The target is an RNA-binding protein from Burkholderiaceae, possibly a single domain of it: MAELLLINVEEHARDDEVGAFLTRYGFPLFDSIERVPAGIGDPIALLRFSTLSSVALYTLRARIDHMSWRGRSIRAHILPDRKV

The starting antibody Fv, with heavy (HC) and light (LC) chains each numbered sequentially: VH: EVQLVESGGGLVQPGGSLRLSCAASGFSFIGSLINWVRQAPGKGLEWVGEILVLTKSSTTHYAESVKGRFTISRDDSKNSLYLQMNSLKTEDTAVYYCARLDFAWLIKYLGQSPADPWGQGTTVTVSS VL: DIVMTQTPLSLSVTPGQPASISCKSSQSLLDGNGEELLNWVLQKPGQSPQRLIYEASYRLSGVPDRFSGSGSGTDFTLKISRVEAEDVGVYYCMQELNVYTFGQGTKLEIK

The two are predicted to dock like this:
């Protein structure tokens, strides 16, 4: 399970809009998404992908990191593997 | 002011159960990575487990030494986390800390990273 | 599990002198984002632990600049350029590549 964290995703963007944005840049559909609204920091989204290879994920992350979407500069970060 | 406070420590017999609490003030657990770390008397720090608290779900991971016996849960109404400890062993005797240990990338992204909040610790003694 | 090995386990330093603590991991701590997932944690006597360094070399806010971290892959070092009385305690390295694992600790004393 590959986990991608997006920072500064516009809070009112719907989950399907986030998915559509990512597929435009070559991501598959995410298996799950969880949002945290702005509070102590910028709003975040955690996305999970069951079928991405590590090489593909880093390439795709690079396409969208620092990209402007809906008036916000997005940061994208691949989370460490937290396997037991 | 950001604070974490553990409570619920005490004396328990081997095989018993105990629930620790970790209460936050000054921030919400939602969007936080919270860790339980323990320290046996005269010993070093040992990671126990973590919870990443999301709006609708949580992701948890546990040290092999406690997996299947310990469970981390949340109570959003009290801005609190619990460490449920079952089938306790004498080896579980320790001071237990909760701490918000953010991912390193998040600390770097924020730029001006305040100190990680740690609780004061609560003591668990497992003895017959 | 990733094993973290610290040397020395105990260090006695004259005030004003430098100190150096080594940490070696059983596998590389470099992640796929190009980050060294190694932290340094200090526990002062009678206090809760506090993180000093993240990503091998970055100080948390409020950590004095006499503390510096370096290293990559499997070999990491924490240096204190001029040890002060308030620096006494136990120093732990802590990896973050696969959950968290601490080193054994290095006790720093003033002498």
């Amino acid at each position: 399970m590959a986990e991608l964290l997006l920072i500064n995703v516009e809070e009112h963007a719907r989950d399907d809009e986030v998915g559509a944005f990512l597929t435009r840049y070559g991501f598959p559909l995410f298996d799950s998404i969880e949002r945290v609204p702005a509070g102590i920091g910028d709003p975040i989204a955690l996305l999970r992908f069951s079928t991405l290879s590590s090489v593909a994920l880093y390439t795709l992350r690079a396409r969208i990191d620092h990209m402007s979407w809906r008036g916000r500069s997005i940061r994208a970060h691949i989370l460490p593997d937290r396997k037991v | 002011e950001v604070q974490l406070v553990e409570s619920g420590g005490g004396l328990v017999q081997p095989g018993g159960s105990l629930r620790l609490s970790c209460a936050a003030s000054g921030f919400s657990f939602i969007g936080s990575l919270i860790n339980w770390v323990r320290q046996a008397p005269g010993k070093g720090l040992e990671w126990v487990g973590e919870i990443l608290v999301l709006t609708k779900s949580s992701t948890t991971h546990y040290a092999e030494s406690v997996k299947g016996r310990f469970t981390i849960s949340r109570d959003d109404s009290k801005n609190s986390l619990y460490l449920q400890m079952n089938s306790l062993k004498t080896e579980d005797t320790a001071v237990y800390y909760c701490a918000r240990l953010d991912f390193a990338w998040l600390i770097k992204y924020l730029g001006q990273s305040p100190a990680d909040p740690w609780g004061q610790g609560t003591t668990v003694t497992v003895s017959s | 599990d990733i094993v973290m090995t610290q040397t020395p386990l105990s260090l006695s330093v004259t005030p004003g002198q430098p100190a150096s603590i080594s940490c070696k991991s059983s596998q590389s701590l470099l992640d796929g984002n190009g980050e060294e997932l190694l932290n340094w944690v200090l526990q002062k006597p009678g206090q809760s632990p506090q993180r000093l360094i993240y990503e091998a070399s970055y100080r948390l806010s409020g950590v004095p600049d006499r503390f510096s971290g370096s290293g990559s892959g499997t070999d990491f070092t924490l240096k204190i350029s001029r040890v002060e009385a308030e620096d006494v305690g136990v120093y732990y390295c802590m990896q973050e590549l696969n959950v968290y694992t601490f080193g054994q600790g290095t006790k720093l004393e003033i002498k």

All structures and binding effects here are predicted by computation, not measured at the bench.

We begin with HC L54H+K56H in CDR-H2. The starting design has no reliable placement on the target, so neither original residue has assignable contacts. Predicted affinity is lower. The variant cannot be placed either, which leaves the cause open.

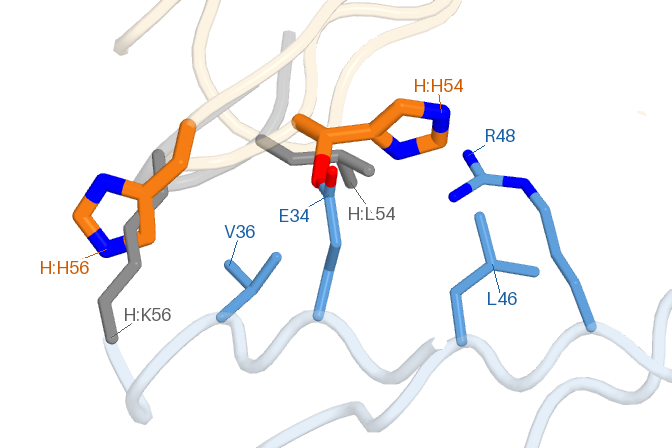
HC L54H+K56H with target E34, V36, L46 and R48; old side chains are gray, new ones orange and target residues blue. Here and below, any dashes link polar atoms that lie close in one sampled model; the text counts only contacts that most of the models share.

Again from the start, HC S57K+Y109I alters CDR-H2 and CDR-H3. The pair is predicted to weaken binding, and the pose stays uncertain.

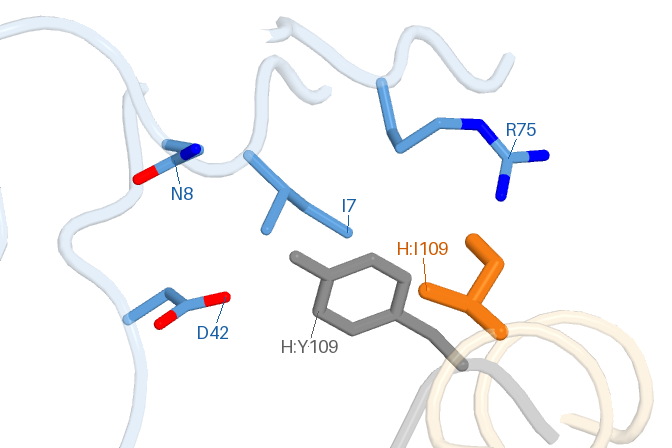
HC Y109I with target I7, N8, D42 and R75.

LC N33V+L97K removes an amide from CDR-L1 and adds a charge to CDR-L3. This is predicted to be deleterious, with no dependable interface to interpret.

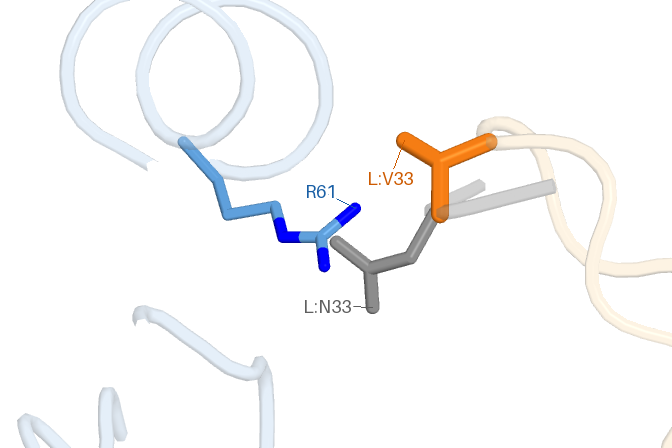
LC N33V with target R61, the old binder superimposed on the new pose.

HC G31Q+L54I gives a CDR-H1 glycine a side chain and swaps the CDR-H2 leucine for its isomer. The change is predicted to be neutral and does not settle the pose, so the start remains the incumbent.

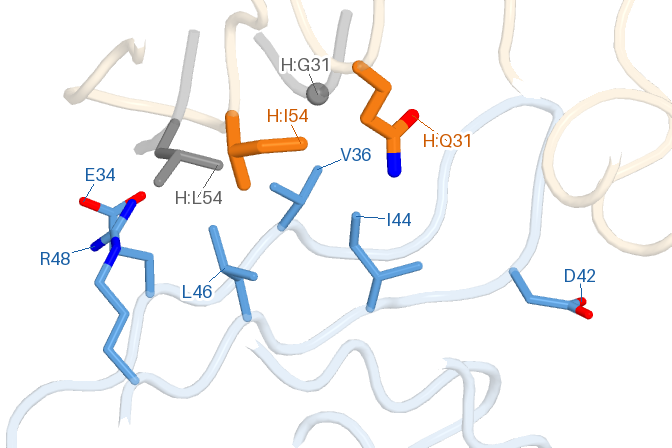
HC G31Q+L54I with target E34, V36, D42, I44, L46 and R48.

HC L54V + LC N33M shortens that leucine and replaces the CDR-L1 asparagine with a flexible hydrophobe. Predicted affinity is lower, and the placement is still unresolved.

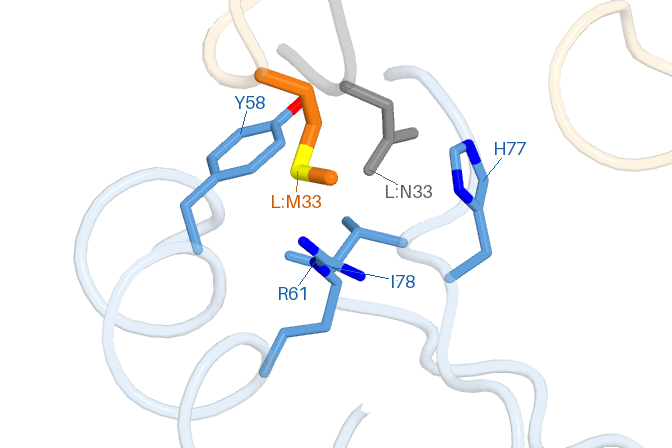
LC N33M with target Y58, R61, H77 and I78.

The next step, HC T55P + LC V99L, changes CDR-H2 and CDR-L3 of the unplaced starting design. It is predicted to strengthen binding and becomes the incumbent. A credible pose now emerges: HC P55 rests against target strand residues E34 and V36, while LC L99 grazes R82 in a target loop. Proline may stiffen CDR-H2 in a useful shape, although the two substitutions cannot be separated.

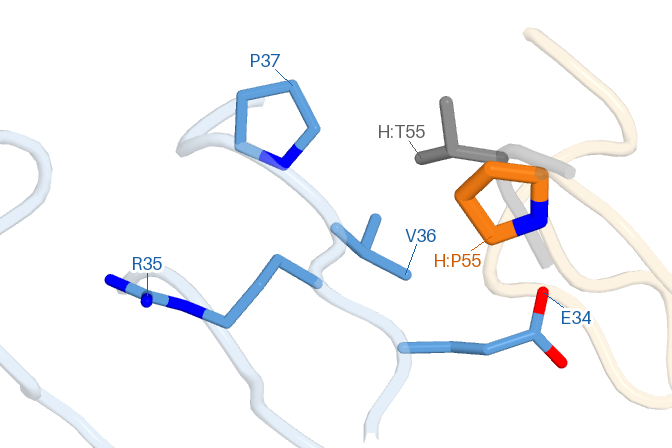
HC T55P with target E34, R35, V36 and P37.

LC G32Y+G34D replaces two CDR-L1 glycines, of which G32 just brushes target Y58 and G34 has no lasting contact. The pair is predicted to boost binding and is carried forward. LC Y32 lies against S54, V55 and Y58 on a target helix and also reaches target I78. LC D34 hydrogen-bonds to target Y58, though LC N33 stops packing against that ring. The likely gain is that side chains now engage a surface the glycines leave mostly bare.

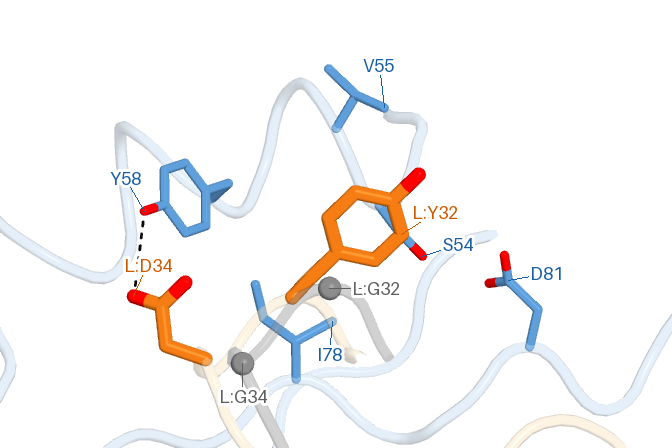
LC G32Y+G34D with target S54, V55, Y58, I78 and D81.

Now consider HC E50S+F103L + LC L97F. In the incumbent, HC E50 forms a salt bridge with target R82, HC F103 leans on target L79, and LC L97 skims target P80 and D81. The combination is predicted to be damaging and is dropped. HC S50 makes no stable contact, HC L103 only grazes target L79 and R82, and LC F97 hardly reaches target P80. Losing the charge pair, the aromatic packing or both could account for this.

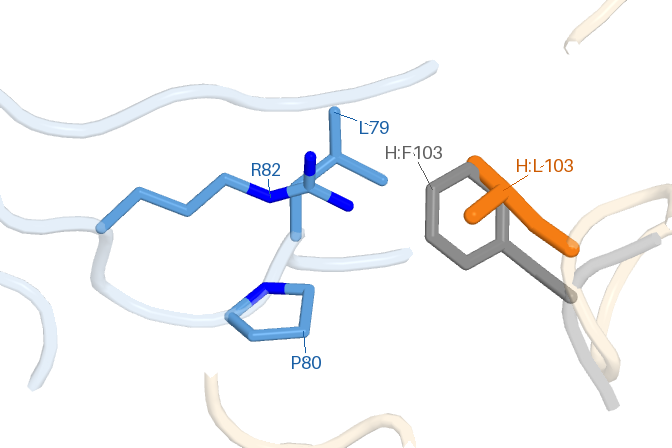
HC F103L with target L79, P80 and R82.

HC G31L+L54I+Y109L spans all three heavy-chain loops. HC G31 lightly touches target V36, HC L54 packs against target E34, and HC Y109 covers target I7, R75 and H77. Predicted affinity is far lower, and the incumbent stands. The variant no longer has a trustworthy pose. Since HC L54I also appears in a neutral pair, suspicion leans toward the other substitutions, but that earlier comparison lacks a defined interface.

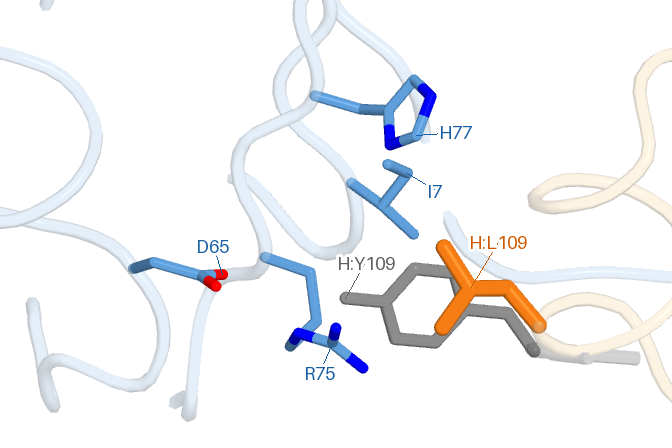
HC Y109L with target I7, D65, R75 and H77.

HC Y109W + LC E96D enlarges the ring over that same patch and shortens a glutamate at the fringe of target P80 and R82. This is predicted to diminish binding and is not kept. HC W109 retains target R75 but loses I7 and H77, whereas LC D96 keeps the marginal contacts. The indole probably fits these strand residues less well than tyrosine does.

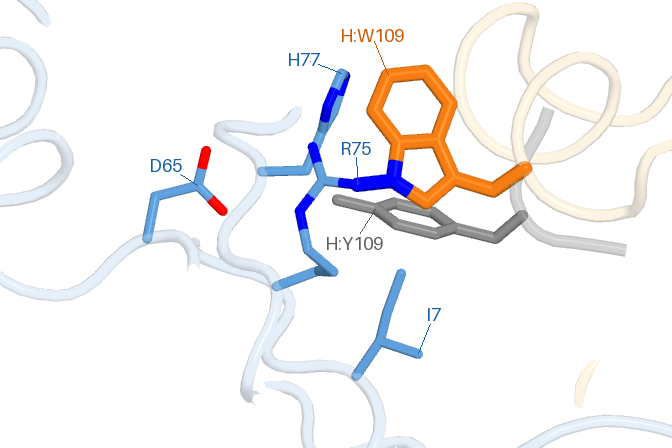
HC Y109W with target I7, D65, R75 and H77.

HC F103Y+W105A changes two CDR-H3 aromatics: F103 sits on target L79, and W105 spreads across target L5, I7, H77 and L79. The step is predicted to be beneficial, giving a new incumbent. HC Y103 meets both target L79 and P80, HC A105 holds on to target H77, and HC L106 now settles against target L5 and I44. LC E35 loses its hydrogen bond to target H77. Removing the bulky indole may let the neighbouring leucine reach a hydrophobic patch, though the tyrosine could matter as much.

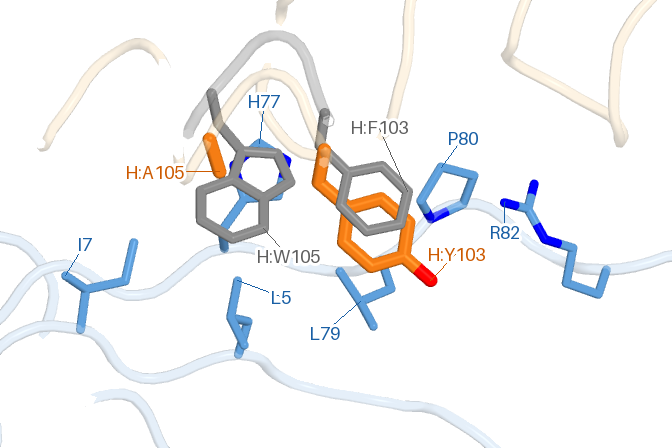
HC F103Y+W105A with target L5, I7, H77, L79, P80 and R82.

In the same loop comes HC D102E+L110T, where D102 has no consistent target partner and L110 lies against target G41. Predicted affinity is essentially unchanged, so the incumbent stays. HC E102 is likewise unengaged, and HC T110 still meets target G41, which may explain the tolerance. A new hydrogen bond from HC Y109 to target R75 brings no evident net gain.

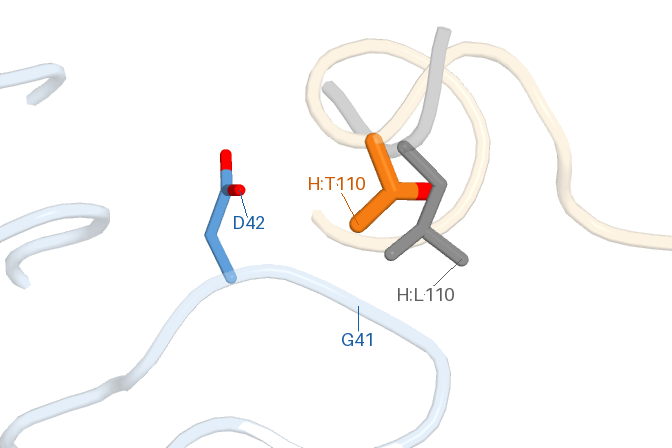
HC L110T with target G41 and D42.

Next is HC S57G+Y103Q + LC L99I. HC S57 hydrogen-bonds to target E34, HC Y103 covers target L79 and P80, and LC L99 brushes target R82. The set is predicted to weaken binding greatly and is discarded. HC G57 loses contact, HC Q103 merely skims target L79, P80 and R82, and LC I99 behaves much like leucine. Packing also disappears between HC P55 and target V36, HC L106 and target I44, and LC N33 and target R61. Removing the hydroxyl and the ring together seems to loosen the whole interface.

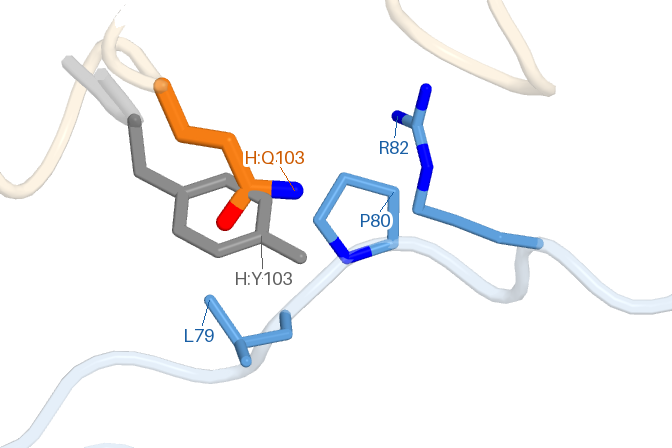
HC Y103Q with target L79, P80 and R82.

HC A105T + LC N33Q involves two residues that touch target H77. LC N33 also packs against target R61 and I78, and hydrogen-bonds to R61, H77 and the I78 backbone. The pair is predicted to be strongly deleterious, leaving the incumbent in place. LC Q33 keeps the backbone bond and packs against target Y58, H77 and I78, but loses R61 and the hydrogen bond to H77. The LC D34 bond to target Y58 and HC L106 packing on target I44 go too. New contacts, including hydrogen bonds from HC T105 and Y109 to target H77, do not compensate. Plausibly, one or both larger side chains disturb a closely fitted polar network.

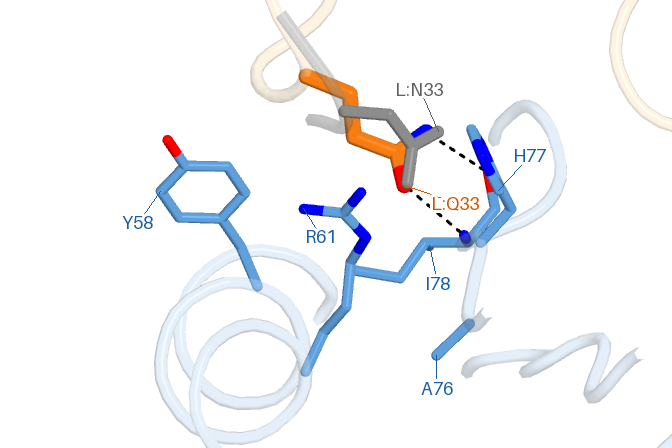
LC N33Q with target Y58, R61, A76, H77 and I78.

HC L110T + LC E36D+E96Q revisits the leucine on target G41. LC E36 has no steady contact, and LC E96 only grazes target P80 and R82. Predicted affinity is higher, and all three substitutions are kept. HC T110 lightly touches target I7, G41 and D42, LC D36 remains unengaged, and LC Q96 stays marginal. However, the backbone of LC L97 gains a hydrogen bond to target R82. A small adjustment of CDR-L3 may be responsible, since the substituted residues' own contacts explain little.

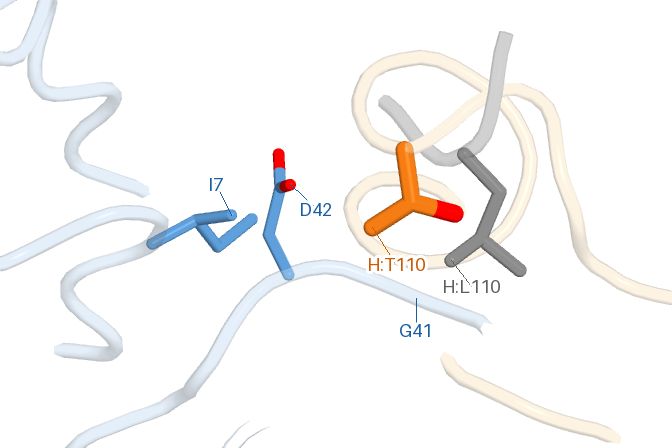
HC L110T with target I7, G41 and D42.

The best design overall carries HC T55P+F103Y+W105A+L110T and LC G32Y+G34D+E36D+E96Q+V99L. Its interface is confidently modelled, and its predicted affinity is far higher than at the start.

Its sequence: VH: EVQLVESGGGLVQPGGSLRLSCAASGFSFIGSLINWVRQAPGKGLEWVGEILVLPKSSTTHYAESVKGRFTISRDDSKNSLYLQMNSLKTEDTAVYYCARLDYAALIKYTGQSPADPWGQGTTVTVSS VL: DIVMTQTPLSLSVTPGQPASISCKSSQSLLDYNDEDLLNWVLQKPGQSPQRLIYEASYRLSGVPDRFSGSGSGTDFTLKISRVEAEDVGVYYCMQQLNLYTFGQGTKLEIK

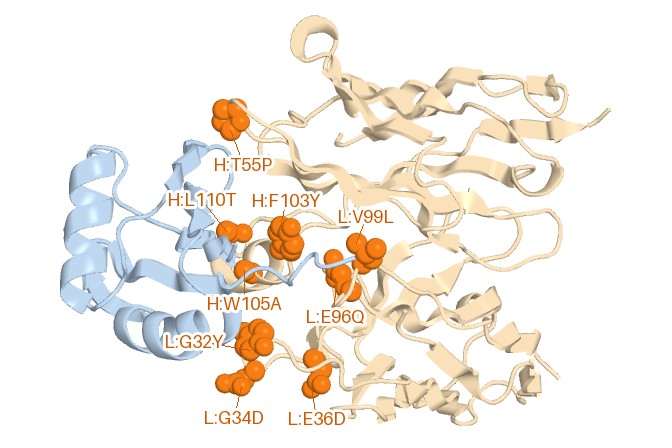
The whole final complex, with the target pale blue, the binder pale orange and side chains that differ from the start as orange spheres.

Taken together, the predictions favor tyrosine at LC 32 against the target helix, at HC 103 over target L79 and P80, and at HC 109 over target I7 and R75. They also favor a small HC A105 beside HC L106, which covers target L5 and I44, and HC P55 against target V36.

The preferred polar partners are LC N33 for target R61, H77 and the I78 backbone, LC D34 for target Y58, and HC S57 for target E34. Target R82 is best served by the acidic HC E50 and the LC L97 backbone.

Because the substitutions come in groups, individual assignments remain inferences. With that caution, the predictions argue against removing the ring at HC 103, putting an aliphatic residue or tryptophan at HC 109, trimming HC E50 or S57, or replacing LC N33, even with glutamine.